User: What is the target?

Expert: It is a bacterial Dabb family protein, possibly a single domain of it.

User: Here are the sequences. Where does this antibody Fv sit?

Target: MPIRHLVLLKFKPEVSAQQQAELEHAFCALQDAIADVISLEWGRNNSPEGLVKGFTHCFNLTFADDTGRARYLPHPVHQAFVAQLKPALDDVLVFDYTV

Starting Fv: VH: DVQLQESGPSLVKPSQTLSLTCSVTGDSISLKLFSWIRKFPGNRLEYMGYVIGVFLTFYNPSLKSRISITRDTSKNQYYLDLNSVTTEDTATYYCANSAIRYWGQGTLVTVSA VL: DIVLTQSPATLSVTPGNSVSLSCRASQSVRDFLHWYQQKSHESPRLLIKFGNELASGIPSRFSGSGSGTDFTLSINSVETEDFGMYFCQQFWKNPFTFGGGTKLEIK

Predicted starting complex, target first:
């Protein structure tokens, strides 16, 4: 059963547009780096409703099953990315569901 | 089809910098994790490091201050620089993607006075 | 660093017979272990992912087993194109490391 892994990001105000772009590209490259990521889609928040709560980015990853997610989370490349991403964030929301 | 090709000098003198290029055709390098691996005489393989983007890198601690992996997306190329080489750096050097799906053919570099 | 010890260093086999190659890790790598084949004058080729998953395009006579610290690559009914070097590689912790290899040669 495929799993969707949604990650919403709220960046610290001092994080520059260039640093955000570098982190966006690194996140997108995880699909290439980690075979268990079977698809990755992302975008900047353009909701007009005023309910965004400061979250500017959403990344939507798909795993084929629980095993794929269980390999992805501890993967050294994913952990290296998180070590770079986490200091840039004021907040992150993660929502996973089975399709 | 994605193809990788290493190029650079086949002979380098001790204490010099070894510089290699990996040229990629058939896909863009902009959203890839890319690696350098070398094979010593006697068939021992060493994972040298990888790069994602411009700043997310990992270098093997055995090489830490001597190694640099960089890229130029406009040329679709990755680069390896290894400083202060010795005869122990004689090896066949391979570039590869991180999923280890595509390897270059390898290039033999000899370090000799 | 996680050390991978492969045995035997050389394995002589008559085509048609079956063989097993060992890879032992100095600490658990869970199932984060790949097997590669490298024939003479070729680049390494991925055979087995995650200890037991056959890579795309690899013949079913290849199989892998094990987890944690002890891994085995098996080749049922060795064919002449199978001779060459075989390496295991862990990717559980940086730096990623390779085993010393097993040379499979004709008896």

Expert: It covers a mostly helical face, spanning target E22 to D36 and A70 to Q84. The heavy chain meets D32 and a hydrophobic patch around A26 and V77, while the light chain surrounds R71 and P74 to P76. All structures and binding effects here, however plausible, are computed rather than measured. Numbering runs sequentially along each chain, and residues not marked heavy or light are the target's.

User: Can I order heavy I52L without worrying about losing binding?

Expert: Yes, predicted binding improves. In CDR-H2, isoleucine packs only against A26, whereas leucine also reaches A29, L30 and V77. Branching farther from the backbone probably suits this hydrophobic patch, outweighing lost contacts from heavy V54 to E22 and heavy F55 to Q84. This mutant becomes the parent sequence.

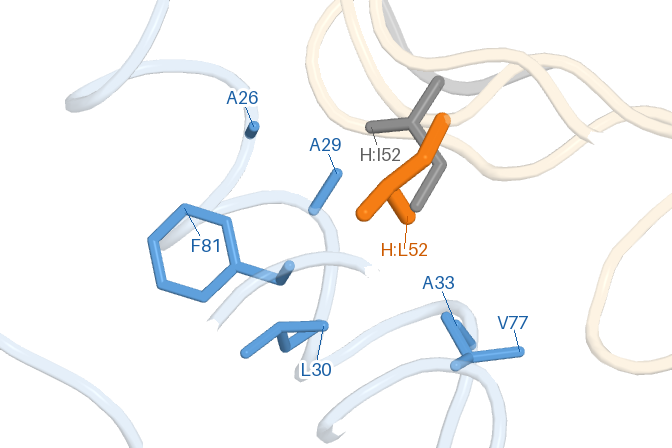
Heavy I52L near A26, A29, L30 and V77, with the old side chain gray, the new one orange and target residues blue. Only one of the repeated predictions is pictured each time, with dashes for its possible hydrogen bonds; the text goes by what most predictions agree on, which may be fewer bonds.

User: Does heavy L31G/L52F make it a weaker binder?

Expert: Yes, much weaker in the prediction, with no reliable placement on the target. Glycine removes the CDR-H1 side chain lying against H25 and C28, and phenylalanine may be too bulky for the space leucine fills. The parent sequence stays.

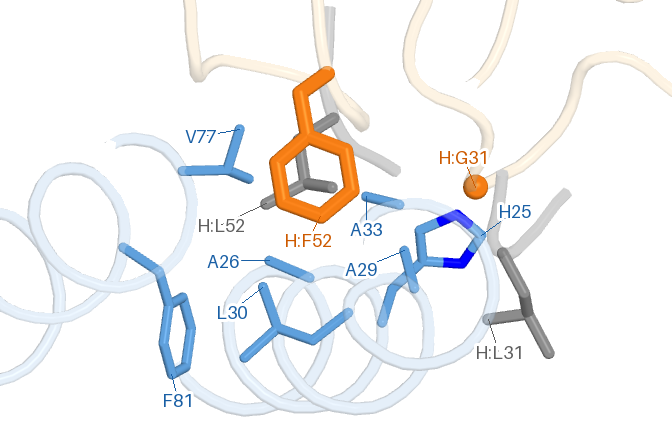
Heavy L31G/L52F near H25, A26, A29 and L30.

User: Rate heavy Y50T/L52Y with light K93T as positive, negative or null for affinity.

Expert: Strongly negative, most likely, and the complex cannot be modelled with confidence. Heavy Y50 and L52 both pack against V77, so shrinking one and enlarging the other may spoil the fit. Light K93 only grazes P76. None is kept.

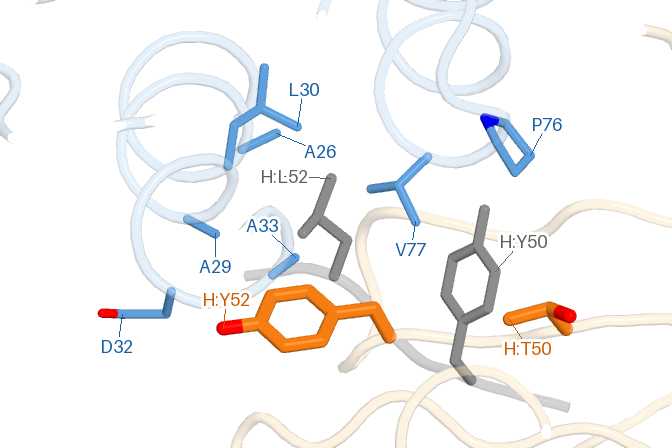
Heavy Y50T/L52Y near A26, L30, P76 and V77.

User: Predict how heavy V54I/A99M with light R30H shifts affinity.

Expert: Neither way; it is likely unchanged. Heavy I54 gains contacts with E22 and H25, heavy M99 extends from CDR-H3 to A33 and H75, and heavy F55 regains Q84. However, light H30 loses arginine's hydrogen bond to the A70 backbone. These may cancel, and the parent sequence stands.

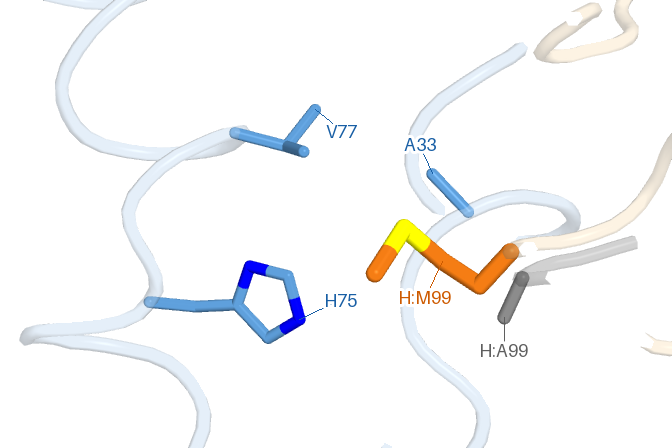
Heavy A99M near A33, H75 and V77.

User: Which direction does affinity move with heavy F55G?

Expert: Nowhere, by the prediction. The ring's contact with E22 disappears, but heavy V54 takes it up, suggesting that this CDR-H2 ring is dispensable. The mutation is not carried forward.

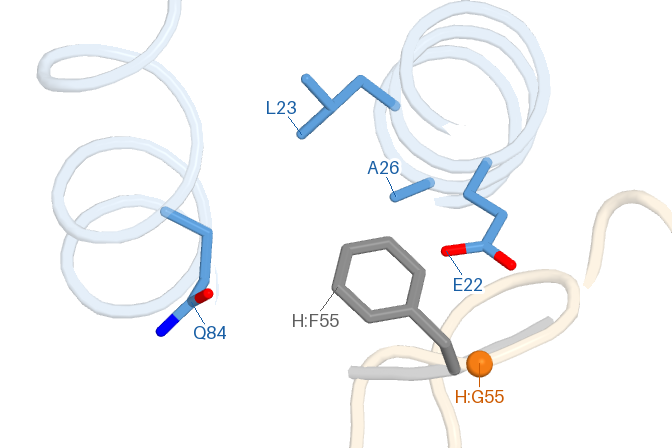
Heavy F55G near E22, L23, A26 and Q84.

User: Can I safely order heavy Y50R with light D31Q/F91I?

Expert: No, binding likely drops sharply, and no dependable pose emerges. Heavy R50 would put a charge beside hydrophobic V77, light Q31 cannot keep the salt bridge to R71, and light I91 removes a ring from H75. Their shares are unclear, and the mutant is dropped.

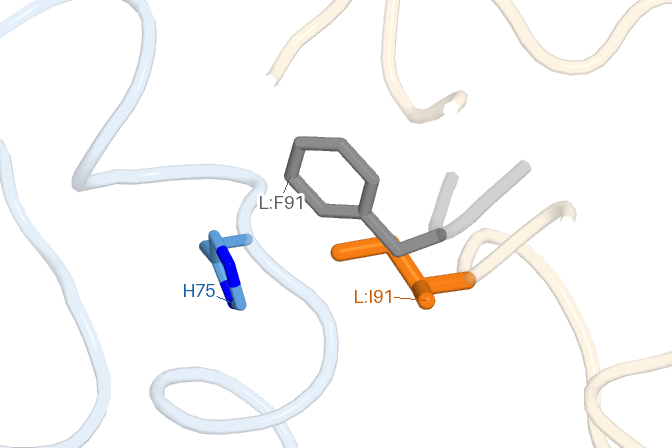
Light F91I beside H75.

User: Would heavy K32H with light N94W weaken binding?

Expert: No, it is predicted to be about equivalent. Heavy H32 keeps lysine's packing on D32 and adds a hydrogen bond. Light N94 brushes P76, while tryptophan finds no lasting contact. Neighbors gain packing on V77, A80 and F81, but heavy L31 loses H25. The parent sequence remains.

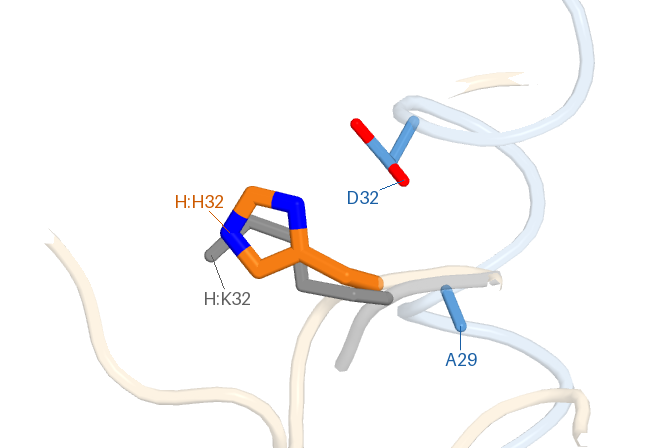
Heavy K32H near A29 and D32.

User: How would you rate heavy L56N with light R30Q/F91Y?

Expert: Very negative, most likely. Heavy L56 packs against Q84, but polar asparagine only skims that area, and heavy L52 loses A26 and L30. Light Q30 gives up the A70 hydrogen bond, while light Y91 still meets H75. Looser CDR-H2 packing is a plausible cause. These are set aside.

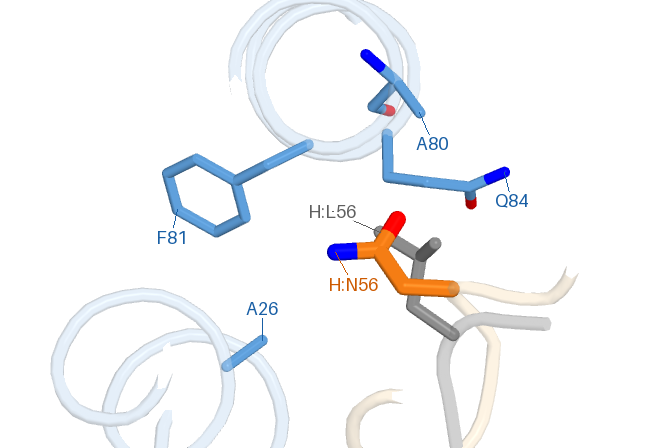
Heavy L56N near A26, A80, F81 and Q84.

User: Predict the shift for heavy S98Y/A99Y with light F91W.

Expert: Steeply downward in the model, with no convincing complex. Heavy S98 hydrogen-bonds to D32, heavy A99 lies just off D32 and A33, and light F91 rests on H75. Enlarging all three probably overcrowds the interface, so the parent sequence holds.

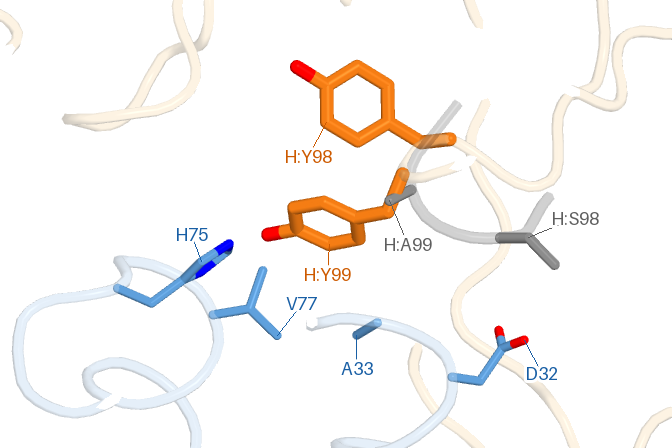
Heavy S98Y/A99Y, laid onto the parent sequence's pose, near D32, A33, H75 and V77.

User: Which way does heavy K32H/Y50L move affinity?

Expert: Far downward, as computed, leaving the pose uncertain. Histidine beside D32 is tolerated in the earlier mutant, so suspicion falls on heavy Y50L. Leucine may not replace the ring's packing on V77. Neither is kept.

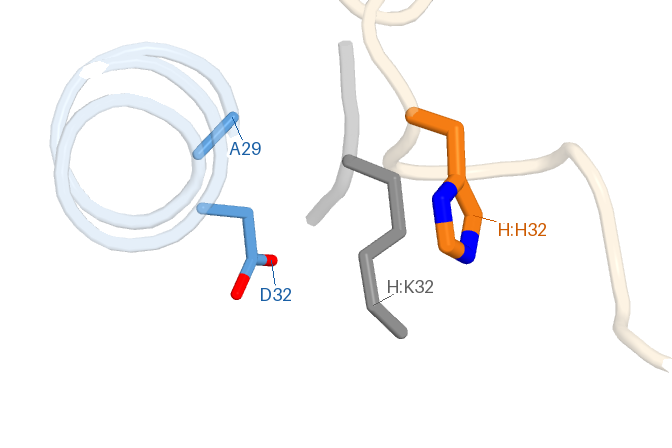
Heavy K32H near A29 and D32.

User: Can I order heavy K32Y with light F91Q and keep binding?

Expert: No, expect a large drop. Heavy Y32 still packs on acidic D32 but lacks lysine's positive charge. Light Q91 leaves H75 and merely grazes P76, and heavy L31 loses H25. Contacts appear at E22, D36 and Q84, so the size of the drop is not well explained. The parent sequence stays.

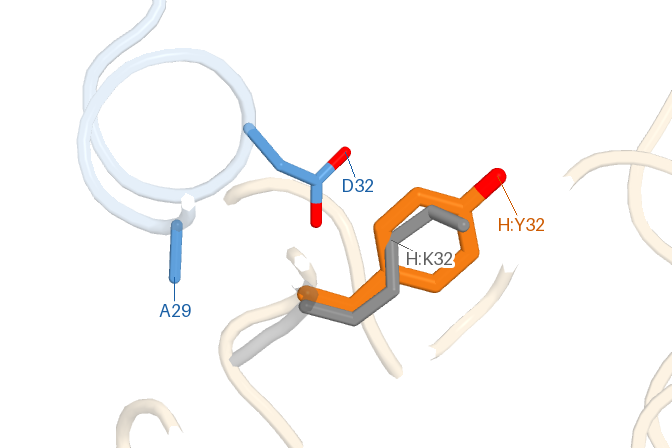
Heavy K32Y near A29 and D32.

User: Is heavy S98N with light E53W a weaker binder?

Expert: Yes, far weaker by prediction, without a trustworthy pose. Light W53, in CDR-L2, cannot make glutamate's salt bridge to R71, and asparagine may be too large where heavy S98 bonds to D32. Either could be responsible, and both are discarded.

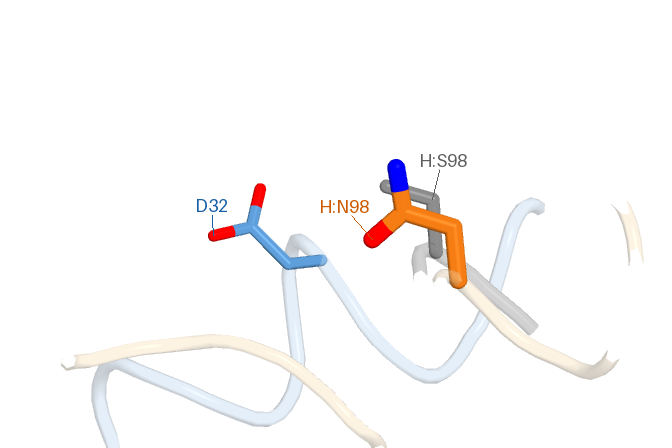
Heavy S98N beside D32.

User: Rate heavy F55W for affinity.

Expert: Null, most likely. Tryptophan keeps the packing on E22, adds a hydrogen bond to it and reaches Q84. Since glycine also makes little difference, this position seems to contribute little. The parent sequence is unchanged.

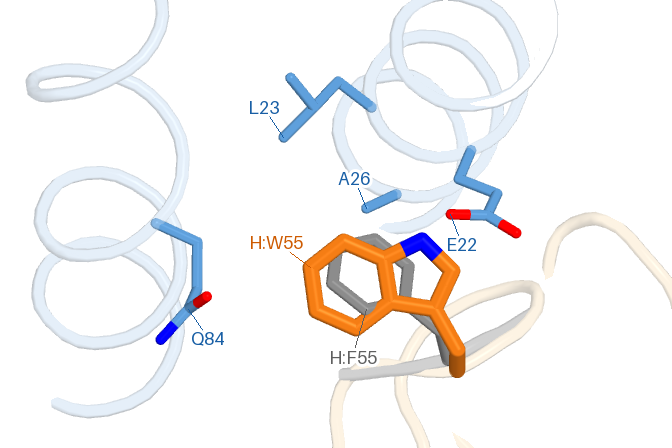
Heavy F55W near E22, L23, A26 and Q84.

User: Predict the direction for heavy L33V/L52Y with light F32Y.

Expert: Downward; affinity likely plunges, and the Fv finds no settled position. Heavy L33 bonds to D32 through its backbone and packs on A33 and V77, which shorter valine may not reach. Heavy Y52 again puts a ring into leucine's space, and light Y32 adds a hydroxyl near R71 and H75. None goes forward.

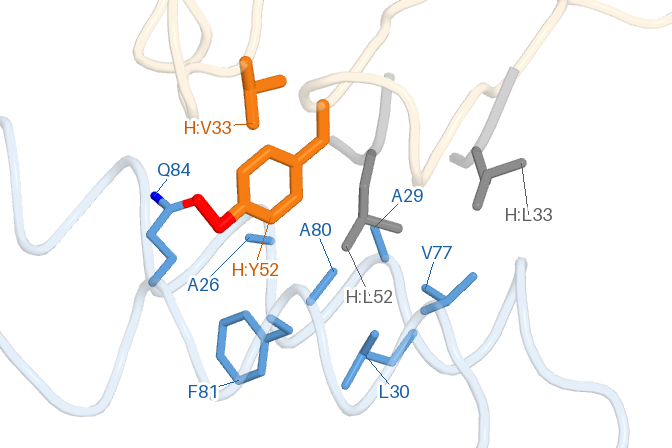
Heavy L33V/L52Y near A26, A29, L30 and V77.

User: Where does affinity go with heavy L31D/S98G?

Expert: Upward, in the prediction. Where leucine only packs, heavy D31 hydrogen-bonds to H25 while still touching C28. Heavy G98 gives up serine's bond to D32, but heavy N97 forms one instead, perhaps because glycine leaves room. Neither mutation can be credited alone, and both join the parent sequence.

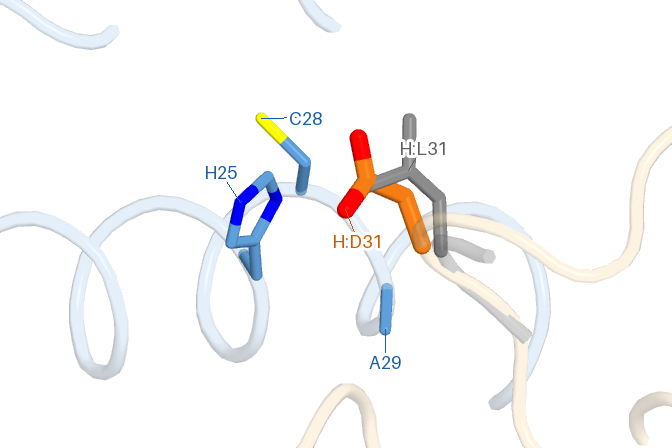
Heavy L31D near H25, C28 and A29.

User: Can I order heavy V54I with light F91I/N94F without losing binding?

Expert: Yes, binding should improve. Heavy I54 packs on H25, where valine has no stable contact. In CDR-L3, light I91 trades packing on H75 for glancing contact with H75 and P76, and light F94 loses asparagine's faint touch on P76. Heavy F58 gains A80 and light F96 gains V77, so the benefit may be partly indirect. All three enter the parent sequence.

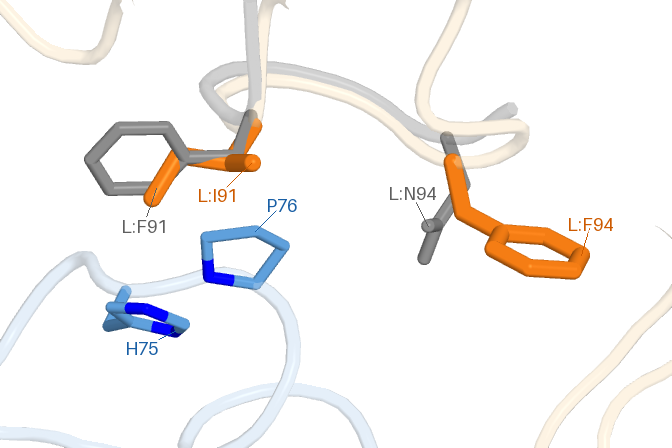
Light F91I/N94F near H75 and P76.

User: Does light F50R make it a weaker binder?

Expert: Yes, it is predicted to be weaker. Arginine packs on R71 as phenylalanine does and gains a salt bridge to D36. But it brings positive charge close to R71, and the bridge from light E53 to R71 is lost, which probably costs more. The parent sequence keeps light F50.

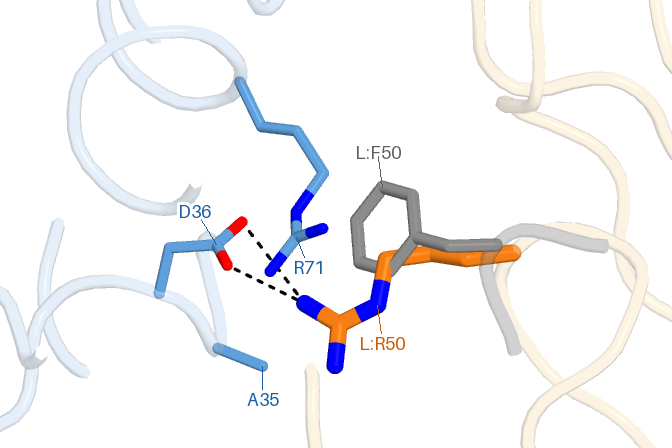
Light F50R near A35, D36 and R71.

User: Which design is best overall, and what does this target want?

Expert: The best carries heavy L31D/I52L/V54I/S98G and light F91I/N94F. It has a confidently modelled interface and is predicted to bind far better than the start.

Final Fv: VH: DVQLQESGPSLVKPSQTLSLTCSVTGDSISDKLFSWIRKFPGNRLEYMGYVLGIFLTFYNPSLKSRISITRDTSKNQYYLDLNSVTTEDTATYYCANGAIRYWGQGTLVTVSA VL: DIVLTQSPATLSVTPGNSVSLSCRASQSVRDFLHWYQQKSHESPRLLIKFGNELASGIPSRFSGSGSGTDFTLSINSVETEDFGMYFCQQIWKFPFTFGGGTKLEIK

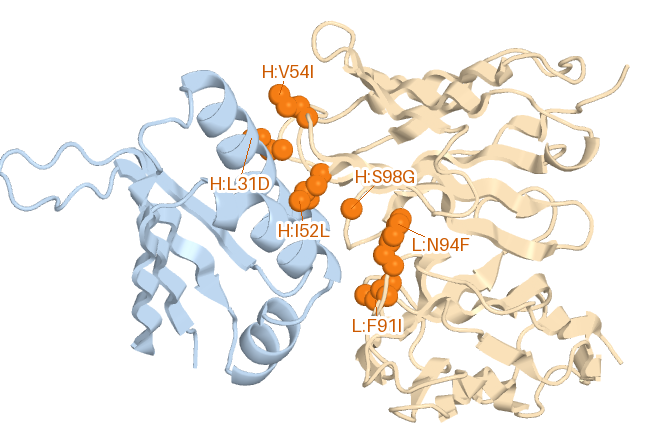
The final complex, with the target pale blue, the binder pale orange and side chains that differ from the start as orange spheres.

The predictions favor leucine at heavy 52, filling the patch of A26, A29, L30, V77 and F81, with heavy L33, Y50 and L56 packing around it. This is the only gain traced to a single mutation. At H25, they favor a hydrogen-bonding partner such as heavy D31, with heavy I54 alongside. D32 is held by the heavy L33 backbone and heavy K32, and suits a small residue at heavy 98. R71 is best met by acidic light D31 and E53 and the neutral rings of light F32 and F50, while light W92 and F96 cover P74, P76 and V77. Heavy 55 tolerates very different sizes.

The predictions argue against positive charge at light 50. They also disfavor rings at heavy 52, replacing heavy Y50, enlarging heavy 98 and removing the acids beside R71, although those warnings all rest on combined mutations.